A nanobody against a bacterial ArsC family transcriptional regulator

The target was a bacterial ArsC family transcriptional regulator, or possibly one domain of it.

Target sequence: MENVIYGIKNCDTMKKTFAWFAGASVGYRFHDYKKSGIGAATLASWCARLGWEALINTRGTTWRRLAPEQRVLADTAAAIALMQAQPSLIRRPLIETVSGELIIGFDAQRLAAIFVENPQ

Starting nanobody (VHH): QWQLVESGGGLVQAGGSLRLSCTASGFTLSTYNNGWYRQTAGNEREWVAFILDDGGTIYADSVKGRFTISRDNAKNTVYLQMNSLKPEDTAVYYCATLLSSGGYYRAYWGQGTPVTVSS

Here is the predicted structure of the unmutated complex.
Amino acid sequence: MENVIYGIKNCDTMKKTFAWFAGASVGYRFHDYKKSGIGAATLASWCARLGWEALINTRGTTWRRLAPEQRVLADTAAAIALMQAQPSLIRRPLIETVSGELIIGFDAQRLAAIFVENPQ
Amino acid sequence: QWQLVESGGGLVQAGGSLRLSCTASGFTLSTYNNGWYRQTAGNEREWVAFILDDGGTIYADSVKGRFTISRDNAKNTVYLQMNSLKPEDTAVYYCATLLSSGGYYRAYWGQGTPVTVSS
């Protein structure tokens, strides 16, 4: 098993994430939403654990440019379809640890607690 | 043989400037993400500046506006231009390349170059 970082390569939060993992000597695999998309089964698993509201970035330009009816998400299936169609809406980074923990967003203190202070 | 060799460290007065160089041999730096890190005695290694394989850059807040990371692909060298140096910038500076194999990323480190900023 390996750590997996999901996101979009060239944004400030992702660059900080890559720099942090390199500095901590914590290895990872990077999944670029723009290159590879994201599977519905993976999104469904994340939604079951976190709720789709935790996964979708509603504060960015991609969300604001959606048609009003696209922003009305009746259920998880609608959210998954939207995230697959518009991967830049998915919050980044999403980090899946070797132990299976899901972490959304970059927080250096939290990452240190998980990977340096308690490296299980 | 893959190597990263840092150079350009030394003693400098506060307010001064230094340029660090990190030259790779055995692989092409621009294929990978590269960074500068620093470490003081008794502390964890601290990220300073990072440059992606496509040229995108990011800086730690403590150095933003004073330090510039750049890469010369023809020389297979990454630089850290350090201006307006402060005593708290005193550290051993390390070059790192984020190598990948089969999509798995891990850091490869140089040996470090010491920088001392005196008041």
């Amino acid at each position: 098993m390996e750590n997996v970082i999901y996101g979009i390569k060239n944004c400030d939060t992702m660059k900080k994430t890559f720099a942090w993992f390199a500095g901590a000597s914590v290895g990872y695999r990077f999944h670029d939403y723009k290159k590879s998309g994201i599977g519905a089964a993976t999104l469904a698993s994340w939604c079951a654990r976190l709720g789709w509201e935790a996964l979708i970035n509603t504060r960015g330009t991609t969300w604001r440019r959606l048609a009003p009816e696209q922003r009305v998400l009746a259920d998880t299936a609608a959210a998954i379809a939207l995230m697959q169609a518009q991967p830049s809406l998915i919050r980044r980074p999403l980090i899946e640890t070797v132990s299976g923990e899901l972490i959304i967003g970059f927080d250096a203190q939290r990452l240190a607690a998980i990977f340096v202070e308690n490296p299980q | 043989q893959w190597q990263l060799v840092e150079s350009g460290g030394g003693l400098v007065q506060a307010g001064g400037s230094l340029r660090l160089s990190c030259t790779a041999s055995g692989f092409t730096l621009s294929t990978y993400n590269n960074g500068w890190y620093r470490q003081t005695a008794g502390n964890e290694r601290e990220w300073v500046a990072f440059i992606l394989d496509d040229g995108g850059t990011i800086y730690a807040d403590s150095v933003k506006g004073r330090f510039t990371i750049s890469r010369d692909n023809a020389k297979n060298t990454v630089y850290l231009q350090m201006n307006s140096l402060k005593p708290e910038d005193t550290a051993v500076y390390y070059c790192a390349t984020l190598l990948s194999s089969g999509g798995y990323y891990r850091a490869y480190w140089g040996q470090g170059t010491p920088v001392t900023v005196s008041s």

Residues are numbered sequentially along each chain, not by an antibody scheme. The site on the target comprised a helical face (Asp12, Lys15, Lys16, Phe18, Ala19, Phe21, Ala22 and Gly23), a strand (Tyr28, Arg29 and Phe30) and nearby loop residues (Glu2, Lys9, Asn10, Ser25 and Gly27). The nanobody set its CDR2 against the lysine-rich end of the site, its framework against the helix and its CDR3 along the strand. All structures and binding outcomes here were computational predictions, and none was measured.

1. The first mutant, L52T/I58S, shortened two CDR2 side chains. Leu52 had rested on target Lys9, Asn10 and Lys15, and Ile58 on target Asp12, Lys15 and Lys16. Predicted affinity was much lower than for the starting design, and the mutant could not be placed reliably. Lysine offers a hydrocarbon stem for packing, and some of that packing may have been lost, but neither mutation could be blamed individually.

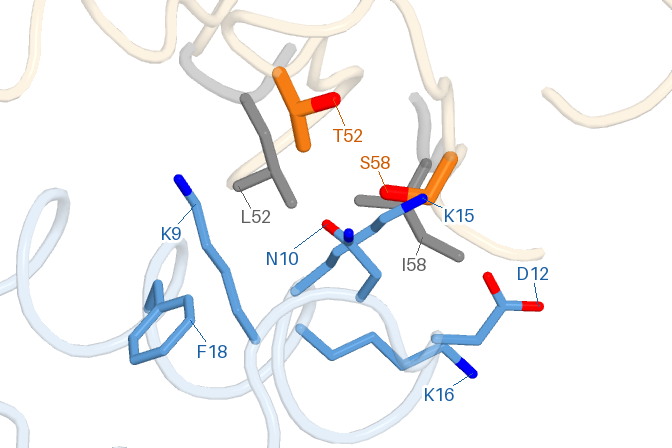
L52T and I58S beside target Lys9, Asn10, Asp12, Lys15, Lys16 and Phe18, with old side chains in gray, new ones in orange and target residues in blue. Dashes in these pictures mark polar contacts in a single prediction; some don't hold up in repeat predictions, and the text doesn't count them.

2. T57V/G103H altered both binding loops. Thr57 had hydrogen-bonded through its backbone to target Lys15, while Gly103 had only grazed target Tyr28, Arg29 and Phe30. The mutant scored far below the starting design, with no dependable binding geometry. Valine retains the backbone groups of threonine, so crowding of the strand by histidine was a plausible, though unproven, cause.

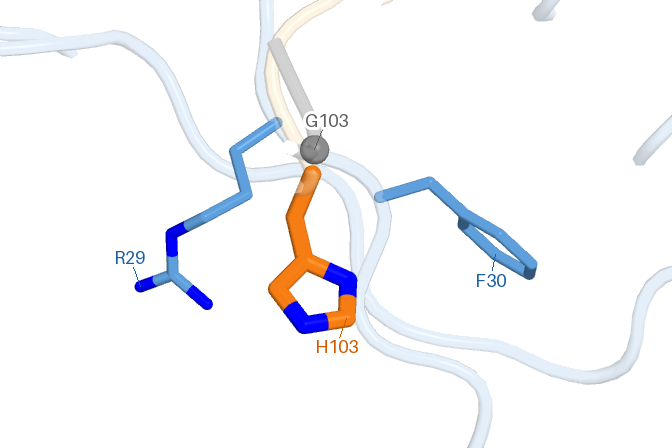
G103H beside target Arg29 and Phe30.

3. In I58S/A107P, serine replaced the isoleucine lying on target Asp12, Lys15 and Lys16, and proline replaced the alanine touching target Ala22. The pair was predicted to be strongly deleterious, and its contacts were too uncertain to interpret. Proline restricts the backbone and lacks an amide hydrogen, so it may have distorted the end of CDR3.

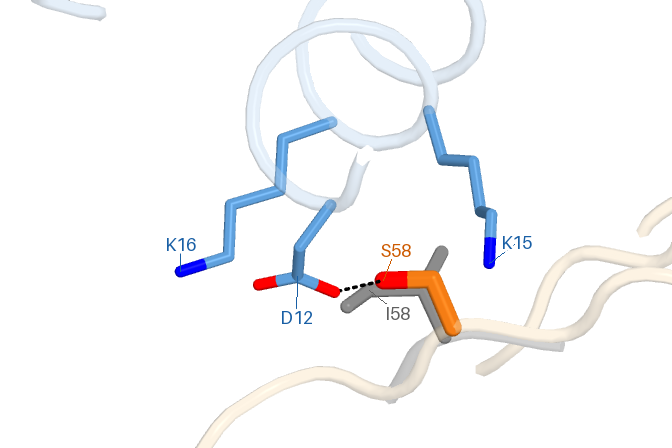
I58S with target Asp12, Lys15 and Lys16.

4. L52D/I58S/G103D changed the two aliphatic residues that met the target's lysines, along with the glycine beside its strand. This was a much poorer predicted binder than the starting design, and no clear arrangement emerged. Acidic groups might seem suited to so basic a site, but a carboxylate is costly to strip of water unless it meets a well-placed partner.

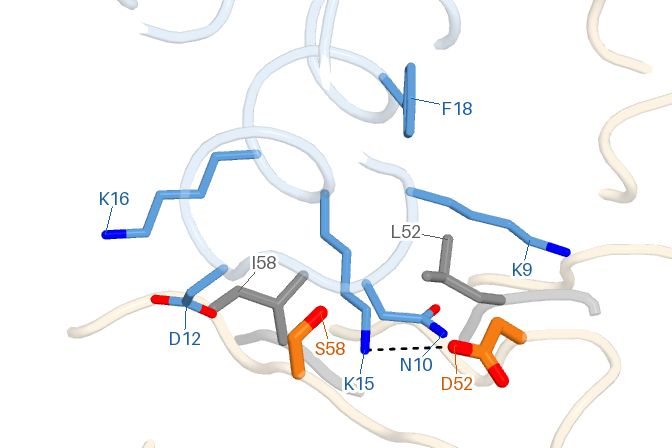
L52D and I58S near target Lys9, Asn10, Asp12, Lys15 and Lys16.

5. L52D/I58S/Y105F combined the same CDR2 mutations with removal of a hydroxyl from Tyr105, which had lain against target Tyr28 and Phe30 and paired its backbone with that of Tyr28. The modelled interaction became much weaker, leaving the nanobody's position uncertain. Phenylalanine could in principle keep both kinds of contact, so suspicion fell more naturally on CDR2, including the charge placed at position 52.

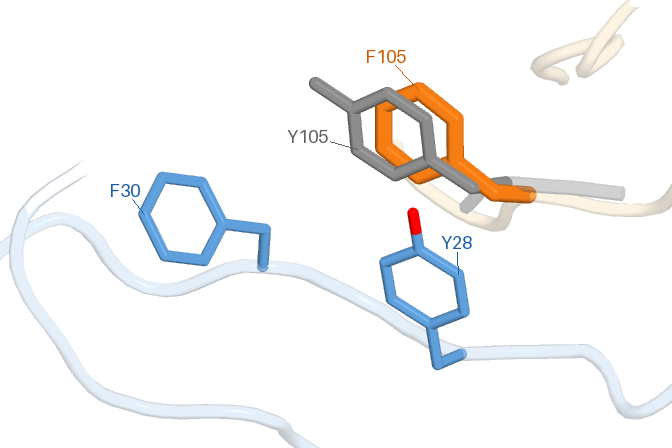
Y105F against target Tyr28 and Phe30.

6. G102K/G103I put large side chains on consecutive CDR3 glycines. The backbone of Gly102 had hydrogen-bonded to target Arg29, and Gly103 had brushed the same strand. Predicted affinity fell steeply, and no trustworthy complex was obtained. Branched isoleucine may have been unable to adopt the shape that glycine allowed, and lysine may also have been repelled by Arg29.

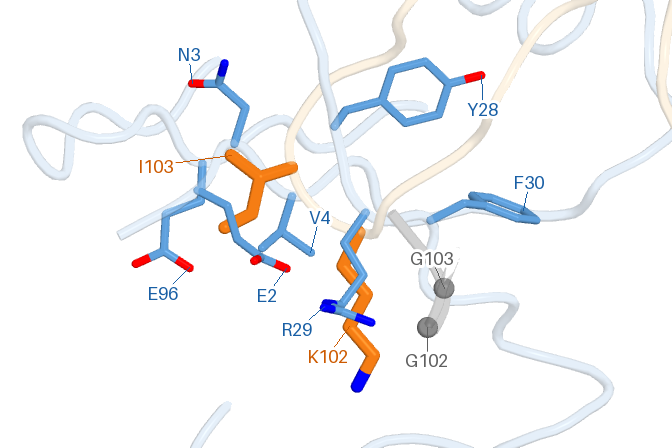
G102K and G103I, laid onto the earlier design's pose, near target Glu2, Tyr28, Arg29, Phe30 and Glu96.

7. F50H/D54E/G56Y was confined to CDR2. Phe50 had covered target Phe18 and Ala19, Asp54 had hydrogen-bonded to target Asn10, and Gly56 had made glancing contact with target Asn10 and Lys15. The mutant scored far below the starting design, which remained the best design so far. Its placement was unresolved, and either a more polar ring on the hydrophobic patch or added bulk at the other positions could have contributed.

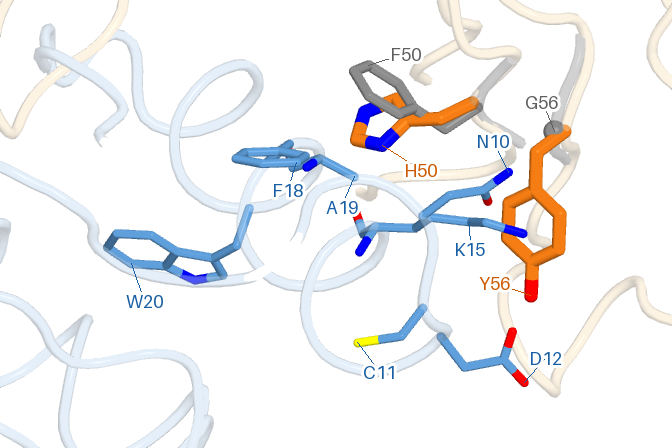
F50H and G56Y, superimposed on the earlier design's pose, near target Asn10, Asp12, Lys15, Phe18 and Ala19.

8. G56S/I58S/L98Q introduced three neutral polar side chains. Gly56 had skimmed target Asn10 and Lys15, Ile58 had touched target Asp12, Lys15 and Lys16, and Leu98 in CDR3 had leaned on target Ala22 and Tyr28. Predicted affinity was much higher, and all three mutations were carried forward. Gln98 kept the leucine's packing partners while adding hydrogen bonds to target Tyr28 and the backbone of target Phe18. Ser58 hydrogen-bonded to target Asp12 and still lay against Lys15, which Ser56 scarcely reached. Elsewhere, binder Phe50 gained contact with target Ala22, and binder Lys64 approached the like-charged target Lys16. The new hydrogen bonds probably drove the gain, although the mutations were not separated. I58S, present in several earlier losses, was evidently tolerable in this company.

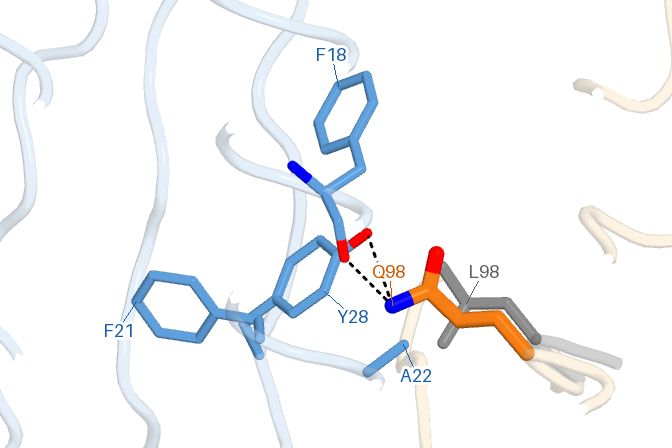
L98Q among target Phe18, Phe21, Ala22 and Tyr28.

9. G103A added just a methyl group to the glycine that skirted target Tyr28, Arg29 and Phe30. It was predicted to be strongly deleterious relative to the best design so far, and the binding mode became uncertain. Such sensitivity suggested that position 103 needed either a backbone conformation favored by glycine or a close approach that left little room for a side chain.

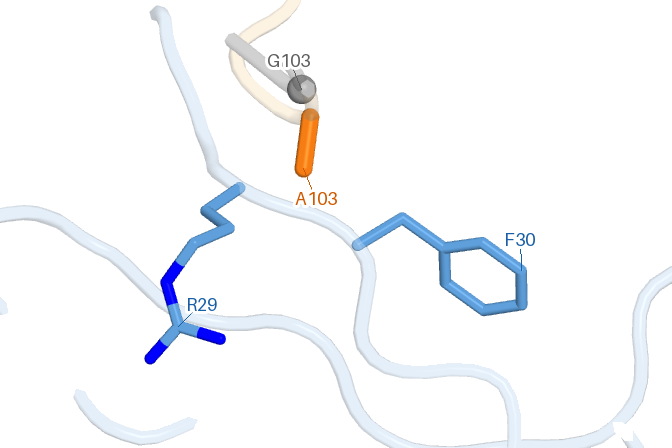
G103A next to target Arg29 and Phe30.

10. S58Y enlarged the serine that had hydrogen-bonded to target Asp12 and touched Lys15. The modelled interaction was far weaker, with no well-defined complex. Tyrosine also carries a hydroxyl, but at the far end of a rigid ring, where it probably overshot the aspartate while the ring crowded the helix.

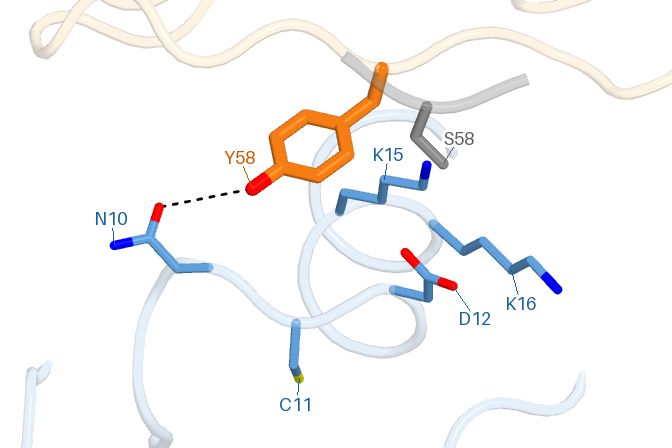
S58Y near target Asn10, Cys11, Asp12, Lys15 and Lys16.

11. T31I/G102N changed Thr31 in CDR1, which had no persistent target contact, and Gly102, whose backbone bonded to target Arg29. The pair was predicted to be neutral and was not kept. Ile31 likewise found no regular partner, and Asn102 preserved the hydrogen bond, consistent with a main-chain contact that did not require glycine.

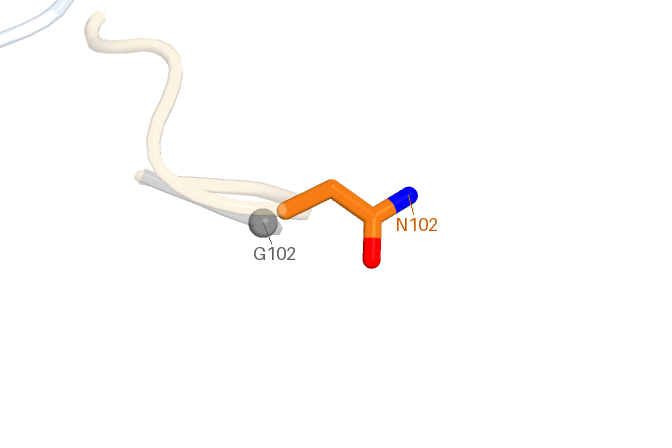
G102N, with no target residue close enough to be drawn.

12. L99A/G102N paired the same replacement of the glycine bonded to target Arg29 with a shortening of Leu99, which had not steadily touched the target. The mutant was a better predicted binder, and both mutations were retained. Ala99 made no lasting contact and Asn102 kept the backbone bond, so the contacts did not explain the gain. The previous neutral result pointed tentatively to L99A, perhaps acting through the shape of CDR3.

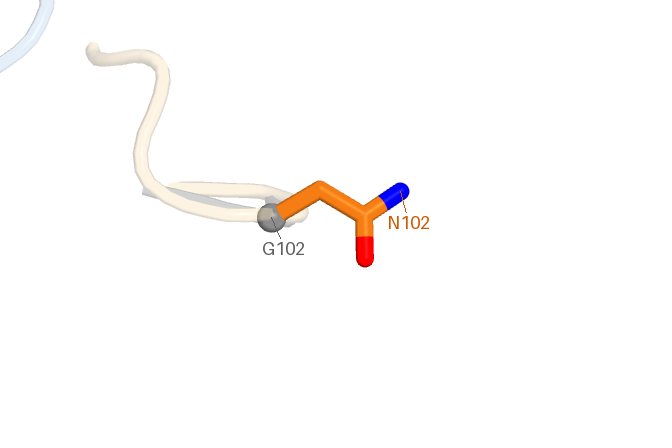
G102N in the L99A/G102N mutant, with no target residue within drawing range.

13. F50L/G103D/Y104M replaced two aromatic residues and the glycine bordering the target strand. Phe50 had covered target Phe18, Ala19 and Ala22, and Tyr104 had lain across target Glu2, Gly27 and Tyr28. The mutant scored far below the best design so far. Leu50 touched target Lys15 instead of the hydrophobic patch, Asp103 met target Arg29 without forming a salt bridge, and Met104 contacted target Glu2, Tyr28 and Arg29. Binder Gln98 gained packing against target Phe18, but binder Asn102 lost its bond to Arg29. Reduced aromatic coverage and a displaced CDR3 were both plausible causes.

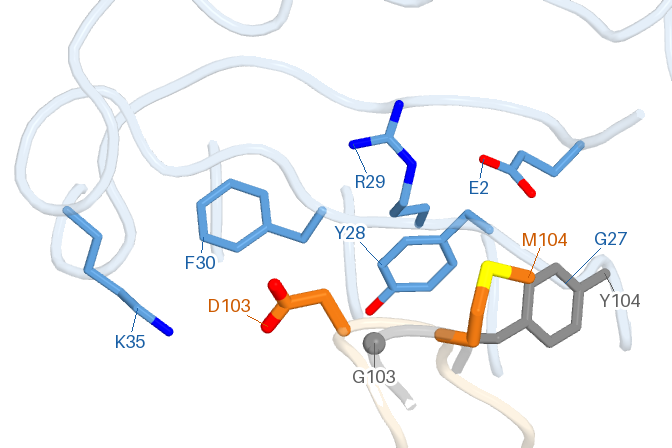
G103D and Y104M with target Glu2, Gly27, Tyr28, Arg29 and Phe30.

14. S58P/Y104D removed the hydroxyl bonded to target Asp12 and the ring spanning target Glu2, Gly27 and Tyr28. Predicted affinity dropped sharply, and new contacts could not be assigned with confidence. Proline could not reproduce the serine's side-chain bond, and aspartate would bring negative charge near Glu2, so either mutation may have been costly.

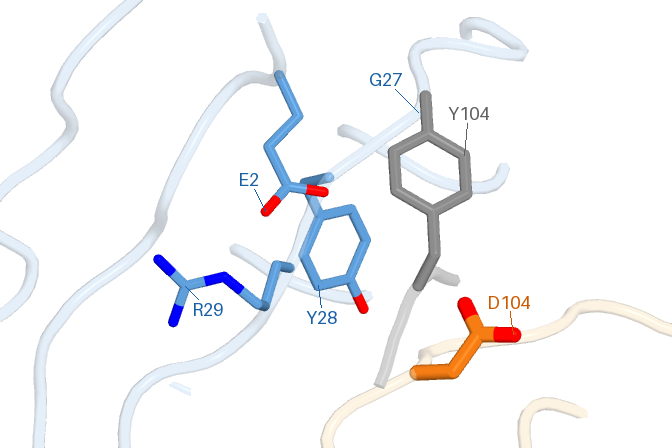
Y104D beside target Glu2, Gly27, Tyr28 and Arg29.

15. Y32N exchanged a CDR1 tyrosine that had no stable contact with the target for a smaller amide. The modelled interaction became stronger, and the mutation joined the best design so far. Asn32 had no stable contact either, leaving the gain unexplained by the interface. An indirect effect on the neighboring loops was one possibility.

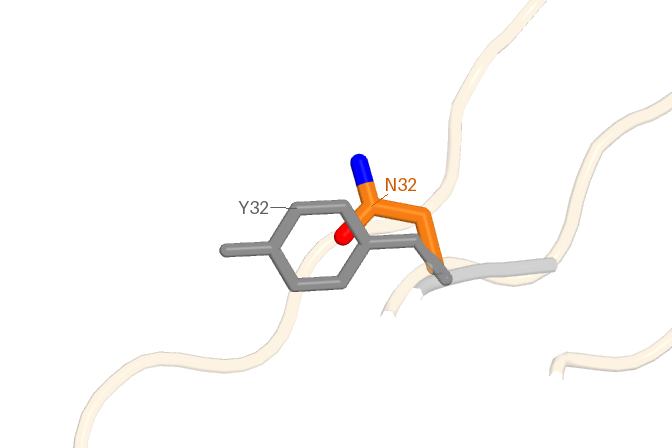
Y32N, with no target residue near enough to be shown.

16. Q98L restored the original leucine in place of the glutamine that touched target Ala22 and Tyr28 and hydrogen-bonded to Tyr28 and the Phe18 backbone. The result was a much poorer predicted binder. Leu98 retained only the Ala22 contact, and the losses spread to CDR2: binder Phe50 left target Ala22, binder Leu52 gave up a contact it had acquired with target Phe18, and binder Ser58 lost its bond to target Asp12. This reversion isolated the value of Gln98, whose amide appeared to hold the wider interface in register.

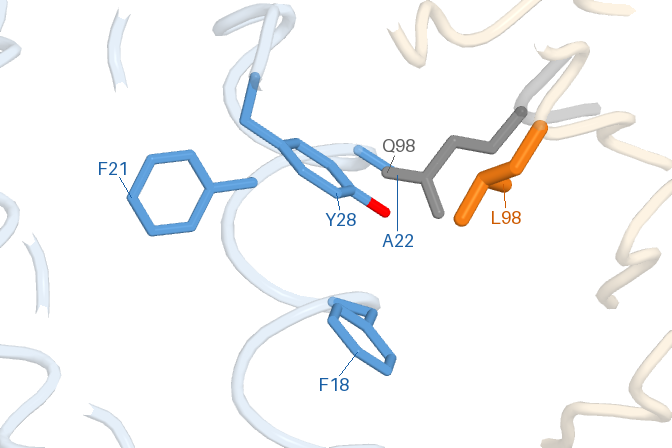
Q98L among target Phe18, Phe21, Ala22 and Tyr28.

17. L52T/A99L shortened Leu52, then resting on target Lys9, Lys15 and Phe18, and returned leucine to position 99, where alanine had no regular target partner. Predicted affinity was far lower. Thr52 reached only Lys15, and Leu99 remained without a partner. Binder Ser56 gained a hydrogen bond to target Lys15, while binder Phe50 lost target Ala22. Threonine was probably too short to span the leucine's patch, although undoing L99A may also have mattered.

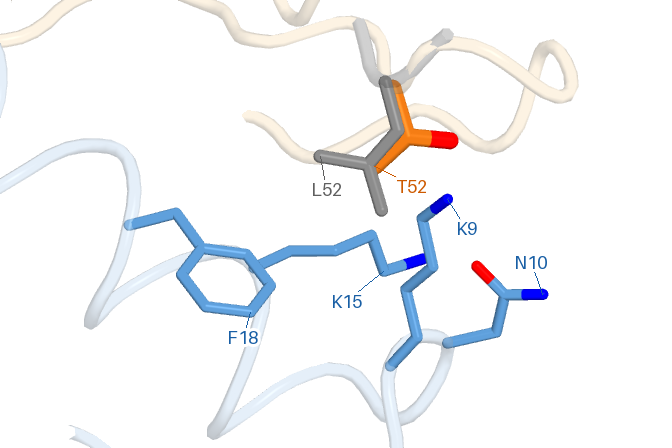
L52T with target Lys9, Asn10, Lys15 and Phe18.

18. N102S placed a smaller polar side chain on the residue whose backbone bonded to target Arg29. The mutant scored about level with the best design so far, and asparagine stayed. Ser102 maintained the bond, while binder Leu52 lost contact with target Phe18 at no evident cost. Position 102 again appeared to act chiefly through its main chain.

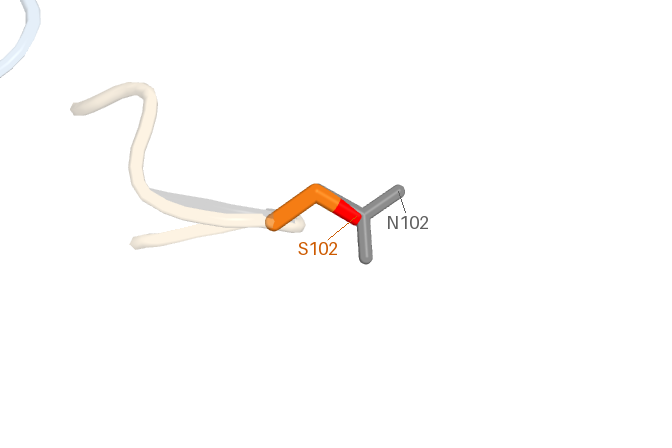
N102S, with no target residue close enough to appear.

The best design overall was mutant 15, which carried Y32N/G56S/I58S/L98Q/L99A/G102N. Its predicted affinity was much higher than that of the starting nanobody, and its interface was modelled with confidence.

Final sequence: QWQLVESGGGLVQAGGSLRLSCTASGFTLSTNNNGWYRQTAGNEREWVAFILDDGSTSYADSVKGRFTISRDNAKNTVYLQMNSLKPEDTAVYYCATQASSNGYYRAYWGQGTPVTVSS

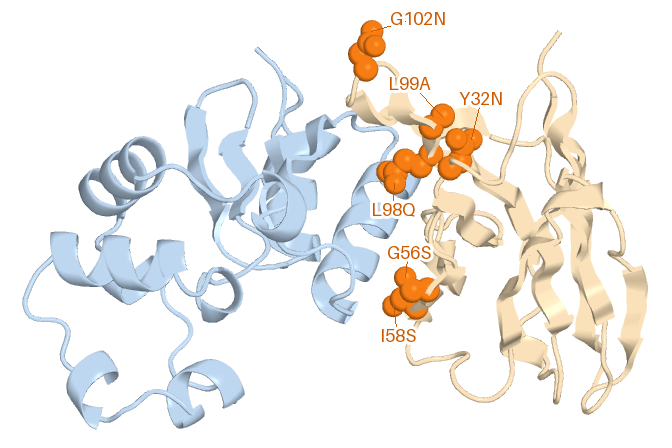
The whole final complex, with the target in pale blue, the binder in pale orange and the side chains that differ from the start as orange spheres.

The predictions favored a binder that combined close packing with well-placed neutral hydrogen-bonding groups. The clearest preference was for glutamine at binder position 98, bridging the target's Phe18 backbone and Tyr28. In CDR2, the favored combination was aromatic Phe50 over target Phe18, Ala19 and Ala22, aliphatic Leu52 against target Lys9 and Lys15, and small Ser58 bonded to target Asp12, although positions 50 and 52 were only ever changed alongside others. Binder Tyr104 and Tyr105, also never changed alone, lined the target strand. The salt bridge from binder Asp53 to target Lys9 and the framework contacts of Tyr37, Trp47 and Trp109 with the target helix were present in both the starting and final designs but went untested.

The predictions also favored glycine at binder position 103, accepted glycine, asparagine or serine at 102, and preferred smaller residues away from the contacts at 32 and, less certainly, 99. They argued against even a methyl group at 103, a bulky ring at 58 and leucine at 98. Mutants that introduced proline or acidic residues at the interface were all much poorer predicted binders, despite the lysines and arginine on this face of the target.